Q: An isoleucine on one of the target's helices has three binder side chains gathered around it. The target is a two-component system response regulator from Sphingomonas oleivorans, and the binder is a nanobody.

Target: MVIAIVDDDKAVLDAMSSFIRSLGYRVRTFQSGKAFLDHEGIGEIACLFTDIQMPGLSGFELHDIVRLNRPAIPVVLMTALADASVRARALSSGARCFLEKPIAGREIMNCLSGIFDA

Starting nanobody: QVQLVESGGGLVQAGGSLRLSCAASGRTGNILVVGWFRQAPGKEREIVGAILIDTGKAYYADSVRGRVTISRDYAQNTVYLQMNSLKPEDTAVYYCAAVDSDDDSGPGYAGRWRYWGQGTQVTVSS

Structure prediction before any mutation:
């Protein structure tokens, strides 16, 4: 199973990638939504973690586009800046999980368990 | 700032074809993605497809896959939605929208598709 992580912060990518790999998943990381969309292996992605607040394509716009080709793909939204309006939008977006940074390993595990153990 | 104008809507019989255009003007050099959306009477607006401007790679909703093609004319700053084998269910107002590389995003900005056209009506008669 390949998990994709999209975040413009490389430190976040490295930390999350290391943790998710430790759970037994393969991981691919991308520093922008555009870089993810340019990737030829989108069909192999079992779950997409994406930051909401990014330059260019936001996590919400990325979600809209990805679901065109993969309507059932599990998407997990992440943010450091979760005011009430962002939280409400994330919950109504169809995302499988909404995680507020800093993200604890237990939150990642619970989210992935809910997606793959169903 | 970018302005988008849709054109090409109209009345067409089921099984027919129609080509919509989305003409962009203003600071178009920073546009990353153009999306096509539609809103049928009594329904929420839904994305139909999208195209990456630099590569021409396009994405399509299942409801229209195989019947539509999104393309761009880089020189004319125009994106097209070619619709074939039209069904009455395709009746809607069609909008184009764009995401640019502008980095003035703040809390709450993300995910709004920054620029929108006014829409063009497509009506498919049975």
């Amino acid at each position: 199973m390949v998990i994709a992580i999209v975040d413009d912060d490389k430190a976040v990518l490295d930390a999350m990638s290391s943790f998710i790999r430790s759970l037994g998943y393969r991981v691919r990381t991308f520093q922008s939504g555009k870089a993810f969309l340019d990737h030829e292996g989108i069909g192999e992605i079992a779950c997409l973690f994406t930051d909401i607040q990014m330059p260019g394509l936001s996590g919400f716009e990325l979600h809209d586009i990805v679901r065109l080709n993969r309507p059932a793909i599990p998407v997990v939204l992440m943010t450091a800046l979760a005011d009430a309006s962002v939280r409400a939008r994330a919950l109504s977006s169809g995302a499988r999980c909404f995680l507020e940074k800093p993200i604890a390993g237990r939150e990642i595990m619970n989210c992935l368990s809910g997606i793959f153990d169903a | 700032q970018v302005q988008l104008v849709e054109s090409g809507g109209g009345l067409v019989q089921a099984g027919g074809s129609l080509r919509l255009s989305c003409a962009a003007s203003g600071r178009t050099g920073n546009i990353l993605v153009v999306g096509w959306f539609r809103q049928a009477p009594g329904k929420e607006r839904e994305i139909v497809g999208a195209i990456l401007i630099d590569t021409g790679k396009a994405y399509y909703a299942d409801s229209v896959r195989g019947r539509v093609t999104i393309s761009r004319d880089y020189a004319q700053n125009t994106v097209y939605l070619q619709m074939n084998s039209l069904k009455p269910e395709d009746t809607a107002v069609y909008y184009c929208a764009a995401v640019d590389s502008d980095d003035d995003s703040g809390p709450g900005y993300a995910g709004r598709w920054r620029y929108w056209g006014q829409g063009t009506q497509v009506t498919v008669s049975s």

How do they meet, and how are edits judged?

A: All structures and effects here come from computation, with no experimental measurement. Numbering runs sequentially along each chain, not by an antibody scheme. That isoleucine is target I65, touched by binder V33, Y59 and W113. The binder's CDR2 loop lies against target K34, L37 and D38, while CDR3 reaches E61, D64 and R89. Each trial edits the incumbent, the best nanobody so far, and is compared with it.

Q: Binder L32 in CDR1 rests against target G56. What does L32F do?

A: It is predicted to weaken binding greatly, and the nanobody can no longer be placed with confidence. A rigid ring may be too bulky so near the target's backbone.

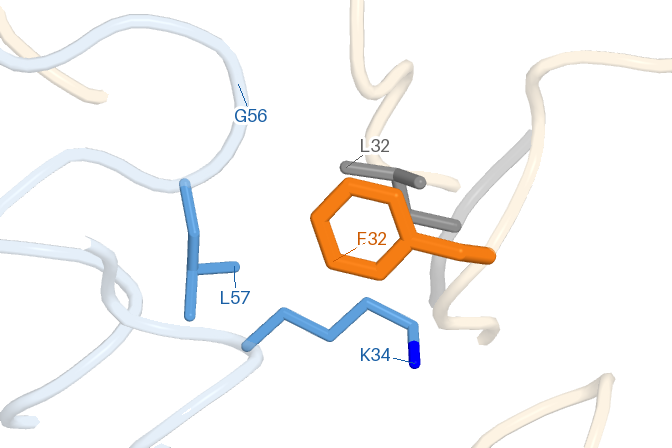
L32F beside target K34, G56 and L57, with the old side chain gray, the new one orange and target residues blue. In every panel, a dashed line is a polar contact in that particular model; the text counts only contacts that most of the models share.

Q: In CDR3, S101 grazes target G56, and the backbone of G111 hydrogen-bonds to target S58 and R89. What about S101T with G111L?

A: Predicted binding is about unchanged, so the incumbent stays. The nanobody sits differently, with L111 against target A15, M16, F19 and A104, and T101 lacking a stable partner. The tie therefore says little about how either edit suits the original site.

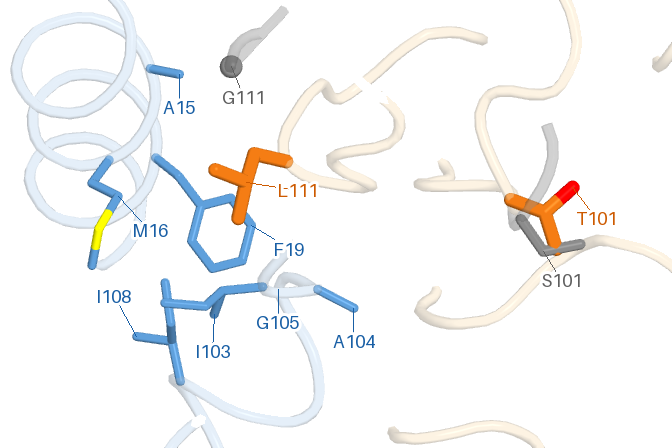
G111L and S101T, with the old binder overlaid on the new pose near target A15, M16, F19 and A104.

Q: Binder G108 only brushes target Q53. Suppose G108L comes with G111N, replacing the glycine bonded to target S58 and R89?

A: The pair is predicted to leave binding much the same and is not kept. L108 meets target Q53, L81 and V86, and binder Y109 and R112 gain contacts. However, N111 only skims target E61 and R89, and binder L32, V99 and W113 each lose an interaction. Gains and losses plausibly cancel.

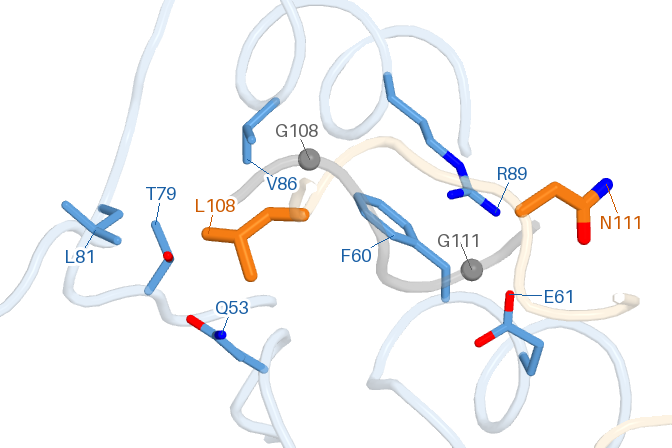
G108L and G111N among target Q53, E61, L81, V86 and R89.

Q: K57 in CDR2 donates a hydrogen bond to the backbone of target L37. How does K57R fare?

A: Binding is predicted to weaken sharply, and no reliable arrangement emerges. Arginine keeps the charge, but its broad, flat tip may not fit where lysine's small amine reaches the backbone.

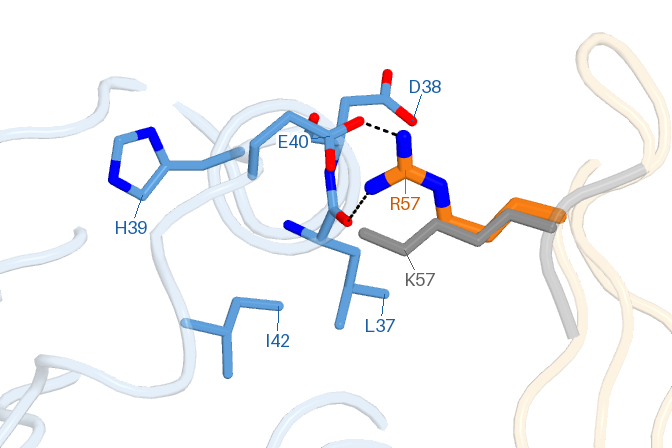
K57R near target L37, D38, H39 and I42.

Q: Binder D54 forms a salt bridge with target K34 but lies near the like-charged D38. What follows from D54Y?

A: This edit is predicted to weaken binding severely, leaving the complex's geometry uncertain. Tyrosine cannot form the salt bridge, and its bulk probably adds to the cost.

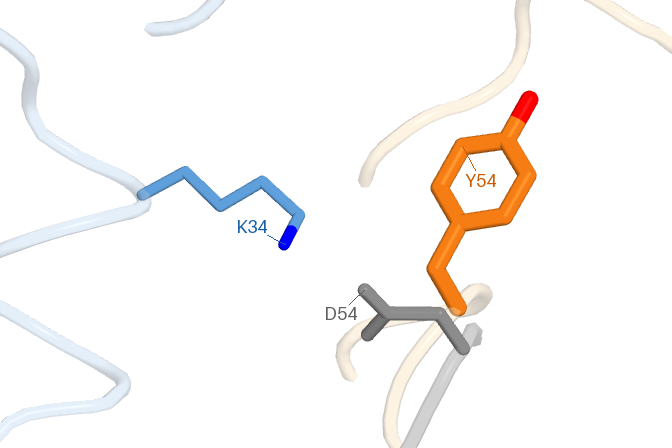
D54Y alongside target K34.

Q: Nearby, binder L52 leans on target L37. And L52Y?

A: Much weaker binding is predicted, with no dependable placement. Two leucines make a compact nonpolar contact, which a larger ring with a polar tip may disrupt.

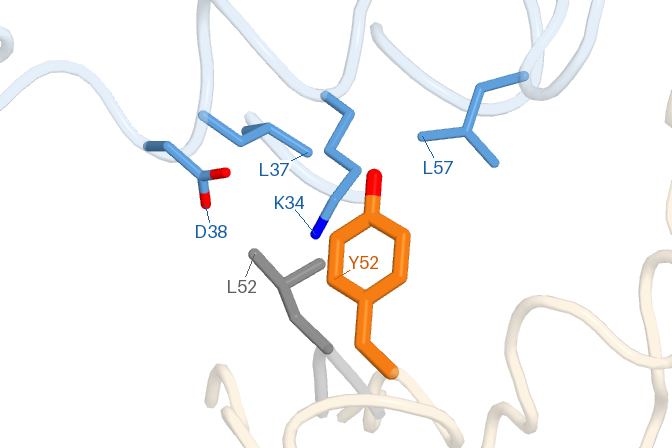
L52Y with target K34, L37, D38 and L57.

Q: W113 in CDR3 lies against target E61 and I65, hydrogen-bonds to D64, and bonds to E61 through its backbone. What happens with W113L?

A: It is predicted to weaken binding drastically, and the model settles on no trustworthy pose. Leucine remains hydrophobic but lacks tryptophan's broad face and ring NH, which likely suit this partly nonpolar, partly acidic helix.

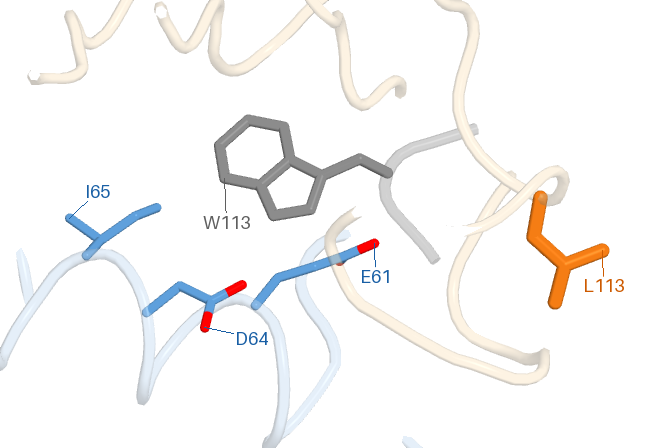
W113L, overlaid on the earlier design's pose, with target E61, D64 and I65.

Q: Back at binder G108, with its faint touch on target Q53, what does G108K give?

A: Binding is predicted to weaken. The lysine finds no lasting partner. A positive charge near target R89 could be unfavorable, though the contacts do not establish a cause.

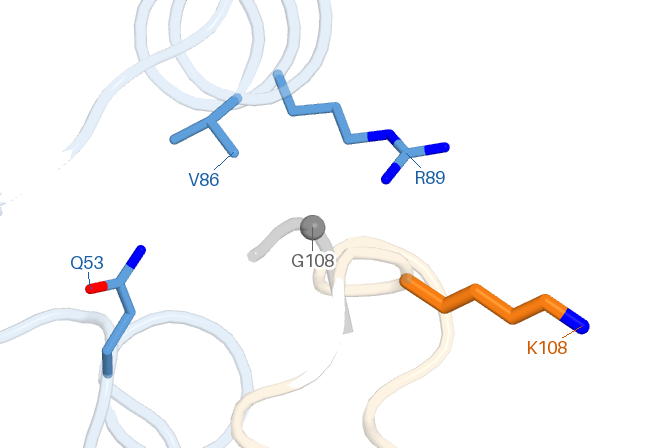
G108K near target Q53, V86 and R89.

Q: What if binder D54, paired with target K34 and close to D38, takes the edit D54N?

A: That is predicted to weaken binding. N54 hardly reaches target K34, and binder G111 loses its backbone bond to target R89. Since asparagine is about aspartate's size, this suggests that the salt bridge is worth more than relief from the neighboring acid, consistent with D54Y.

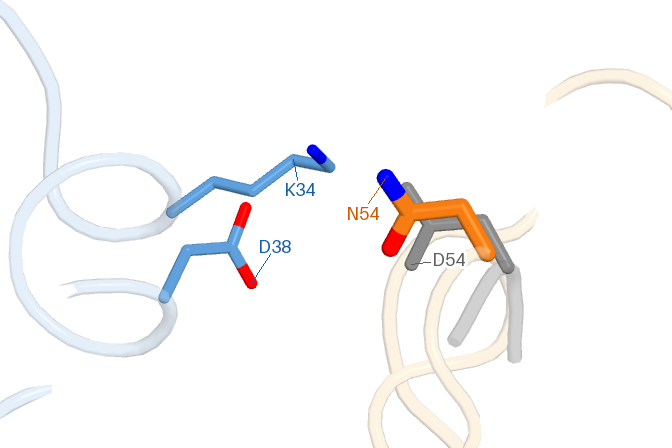
D54N beside target K34 and D38.

Q: How about K57Y, at the binder lysine that bonds to the backbone of target L37?

A: Predicted binding weakens greatly. Y57 loses that bond and merely grazes target N69. With the arginine result, this points to a need for lysine's slim, flexible reach.

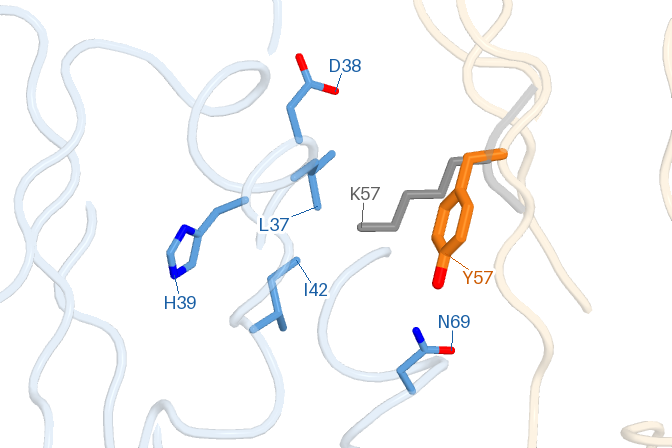
K57Y with target L37, I42 and N69.

Q: Binder S101 makes glancing contact with target G56. What does S101R do?

A: It is predicted to weaken binding by a wide margin. With no convincing pose, the cause is unclear, although a long, charged side chain may have no room there.

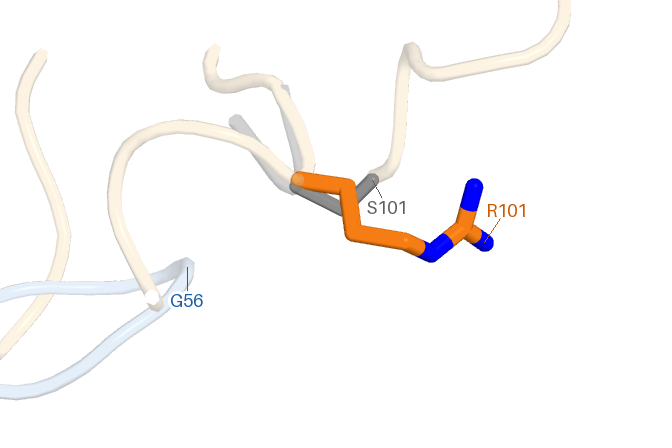
S101R, superimposed on the earlier design's pose, near target G56.

Q: D104 in CDR3 has no consistent contact with the target. What comes of D104S?

A: The edit is predicted to strengthen binding, and this design becomes the incumbent. S104 lightly touches target G56 and S58, while binder Y59 loses its packing against target L37. Those changes hardly explain the gain. Perhaps a small neutral residue is easier to bring near this target loop than a carboxylate, which holds water tightly.

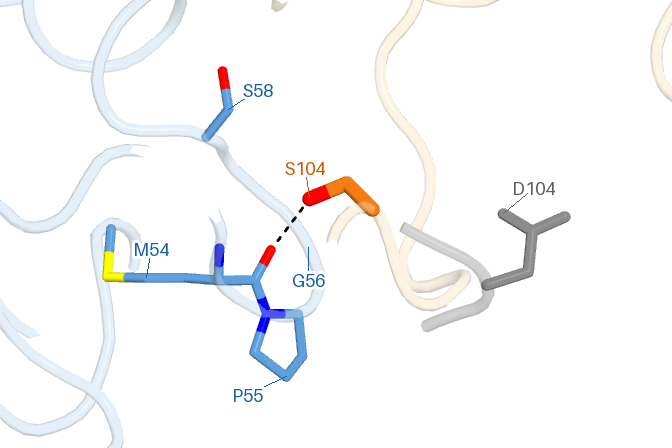
D104S, with the old binder overlaid on the new pose, beside target M54, P55, G56 and S58.

Q: Binder T55 just reaches target D38, and binder D103 has no regular partner. What about T55S with D103S?

A: Together they are predicted to strengthen binding, and both join D104S in the incumbent. S55 hydrogen-bonds to target D38, and S103 brushes target P55 and G56. Binder L32 and D54 now pack against target K34, and binder A50 against target I65. The new bond and the removal of an unpaired charge could each help, but this trial cannot separate them.

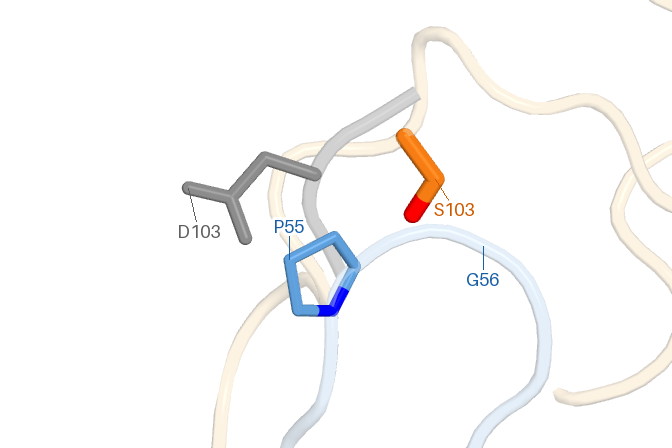
D103S next to target P55 and G56.

Q: With binder S55 now bonded to target D38, how does S55L compare?

A: Weaker binding is predicted, so serine stays. Leucine lies against target D38 but cannot hydrogen-bond to it, probably a poor trade beside a carboxylate. Binder P107 gains contact with target L81, while binder A50 and Y59 lose nonpolar contacts.

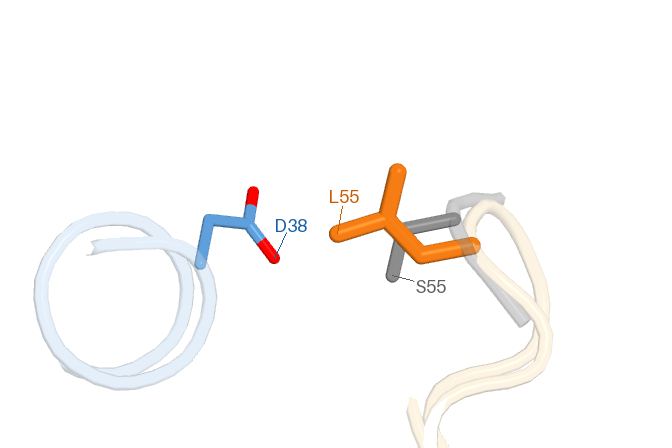
S55L beside target D38.

Q: Binder L52 now touches target L37 and D38, and binder V99 sits against target L57 and E61. What do L52E and V99M do together?

A: They are predicted to weaken binding heavily, and the nanobody's position becomes uncertain. Glutamate may be repelled by target D38, or methionine may crowd its neighbors. Neither edit can be blamed alone.

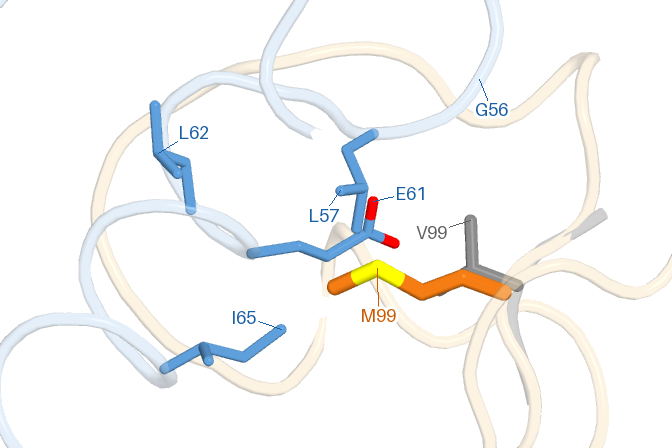
V99M, overlaid on the earlier design's pose, among target L57, E61 and I65.

Q: And L52D by itself, at that same contact with target L37 and D38?

A: Binding is predicted to weaken greatly. D52 gains a salt bridge to target K34 but sits near the negative D38. Binder R112 adds a backbone bond to target E61, while binder L32, V33 and A50 lose packing. Taken with the other edits at 52, this suggests that a medium-sized nonpolar side chain matters more here than an added ion pair.

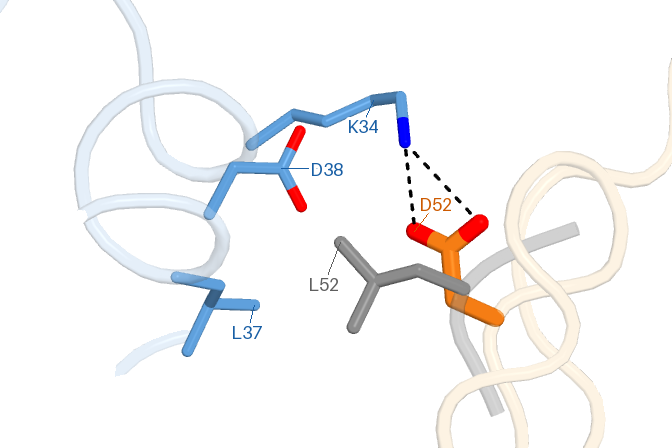
L52D with target K34, L37 and D38.

Q: Binder L32 rests on target K34 and G56, and binder S55 bonds to target D38. What is the effect of L32Q with S55P?

A: The combination is predicted to weaken binding. Q32 only skims target K34, G56 and L57, and P55, lacking a hydroxyl, scarcely meets D38. Binder D54 trades its salt bridge and packing with target K34 for a backbone bond, and binder A50 leaves target I65. Either edit could be loosening this patch.

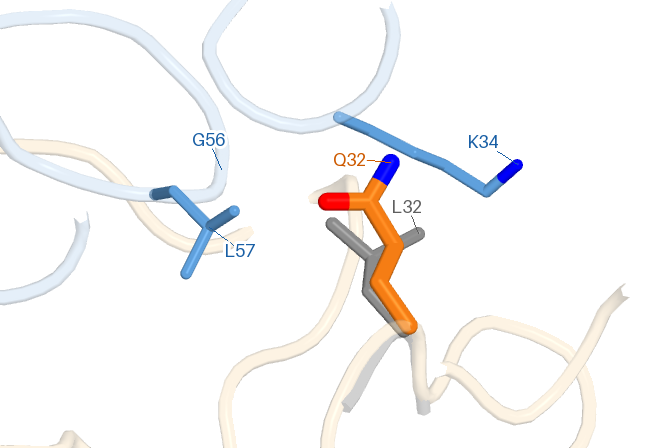
L32Q near target K34, G56 and L57.

Q: S105 in CDR3 contacts target Q53 and M54 and hydrogen-bonds to the M54 backbone. What does S105N bring?

A: It is predicted to strengthen binding and enters the incumbent. In place of the serine's contacts, N105 bonds to target Q53 through its own backbone, and binder I47 picks up packing against target D64. A small shift in seating may be responsible, since the contacts show no direct role for the new amide.

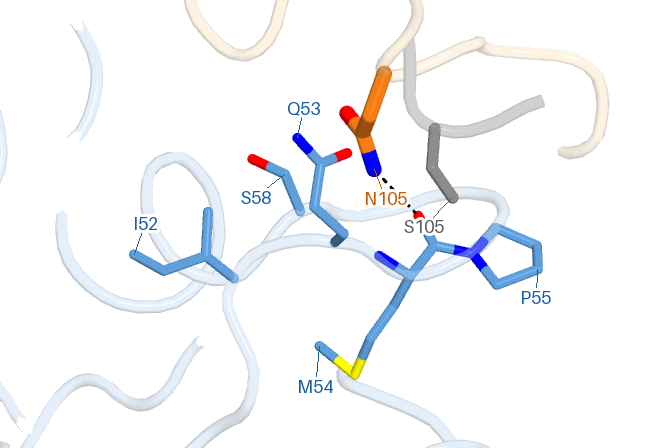
S105N among target Q53, M54, P55 and S58.

Q: Which design is best overall?

A: The one carrying T55S, D103S, D104S and S105N. It is predicted to bind far more strongly than the starting nanobody, with a confidently modelled interface.

Its sequence: QVQLVESGGGLVQAGGSLRLSCAASGRTGNILVVGWFRQAPGKEREIVGAILIDSGKAYYADSVRGRVTISRDYAQNTVYLQMNSLKPEDTAVYYCAAVDSDSSNGPGYAGRWRYWGQGTQVTVSS

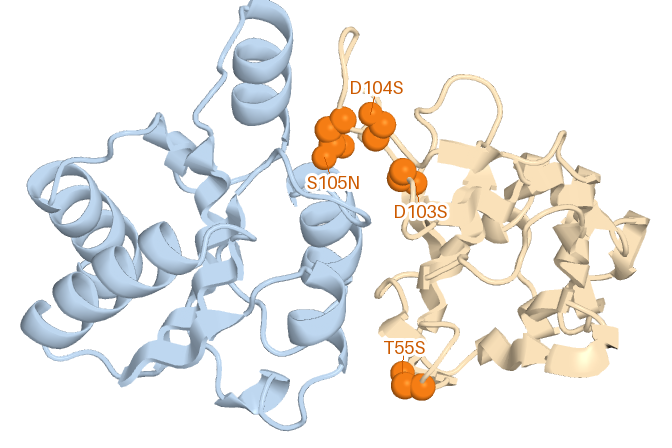
The whole final complex, with the target pale blue, the binder pale orange and side chains that differ from the start as orange spheres.

Q: What does this target want from a binder?

A: The predictions favor nonpolar cover for target L37, L57, I65 and L68, supplied by binder V33, I47, A50, L52, Y59, V99 and W113. Of these, only 52 and 113 are edited singly, and they prefer leucine and tryptophan to the alternatives tried. Leucine is also favored at binder 32.

Around that core, they favor well-matched polar groups: aspartate at binder 54 for target K34, serine at 55 for target D38, and lysine at 57 for the backbone of target L37. Facing the target loop from Q53 to S58, they favor neutral polar residues, with serine at binder 104, asparagine at 105 and, less certainly, serine at 103.

They disfavor aromatic rings at binder 32, 52, 54 and 57, an acid at 52, loss of the charge at 54, leucine at 55, arginine at 57 or 101, and lysine at 108.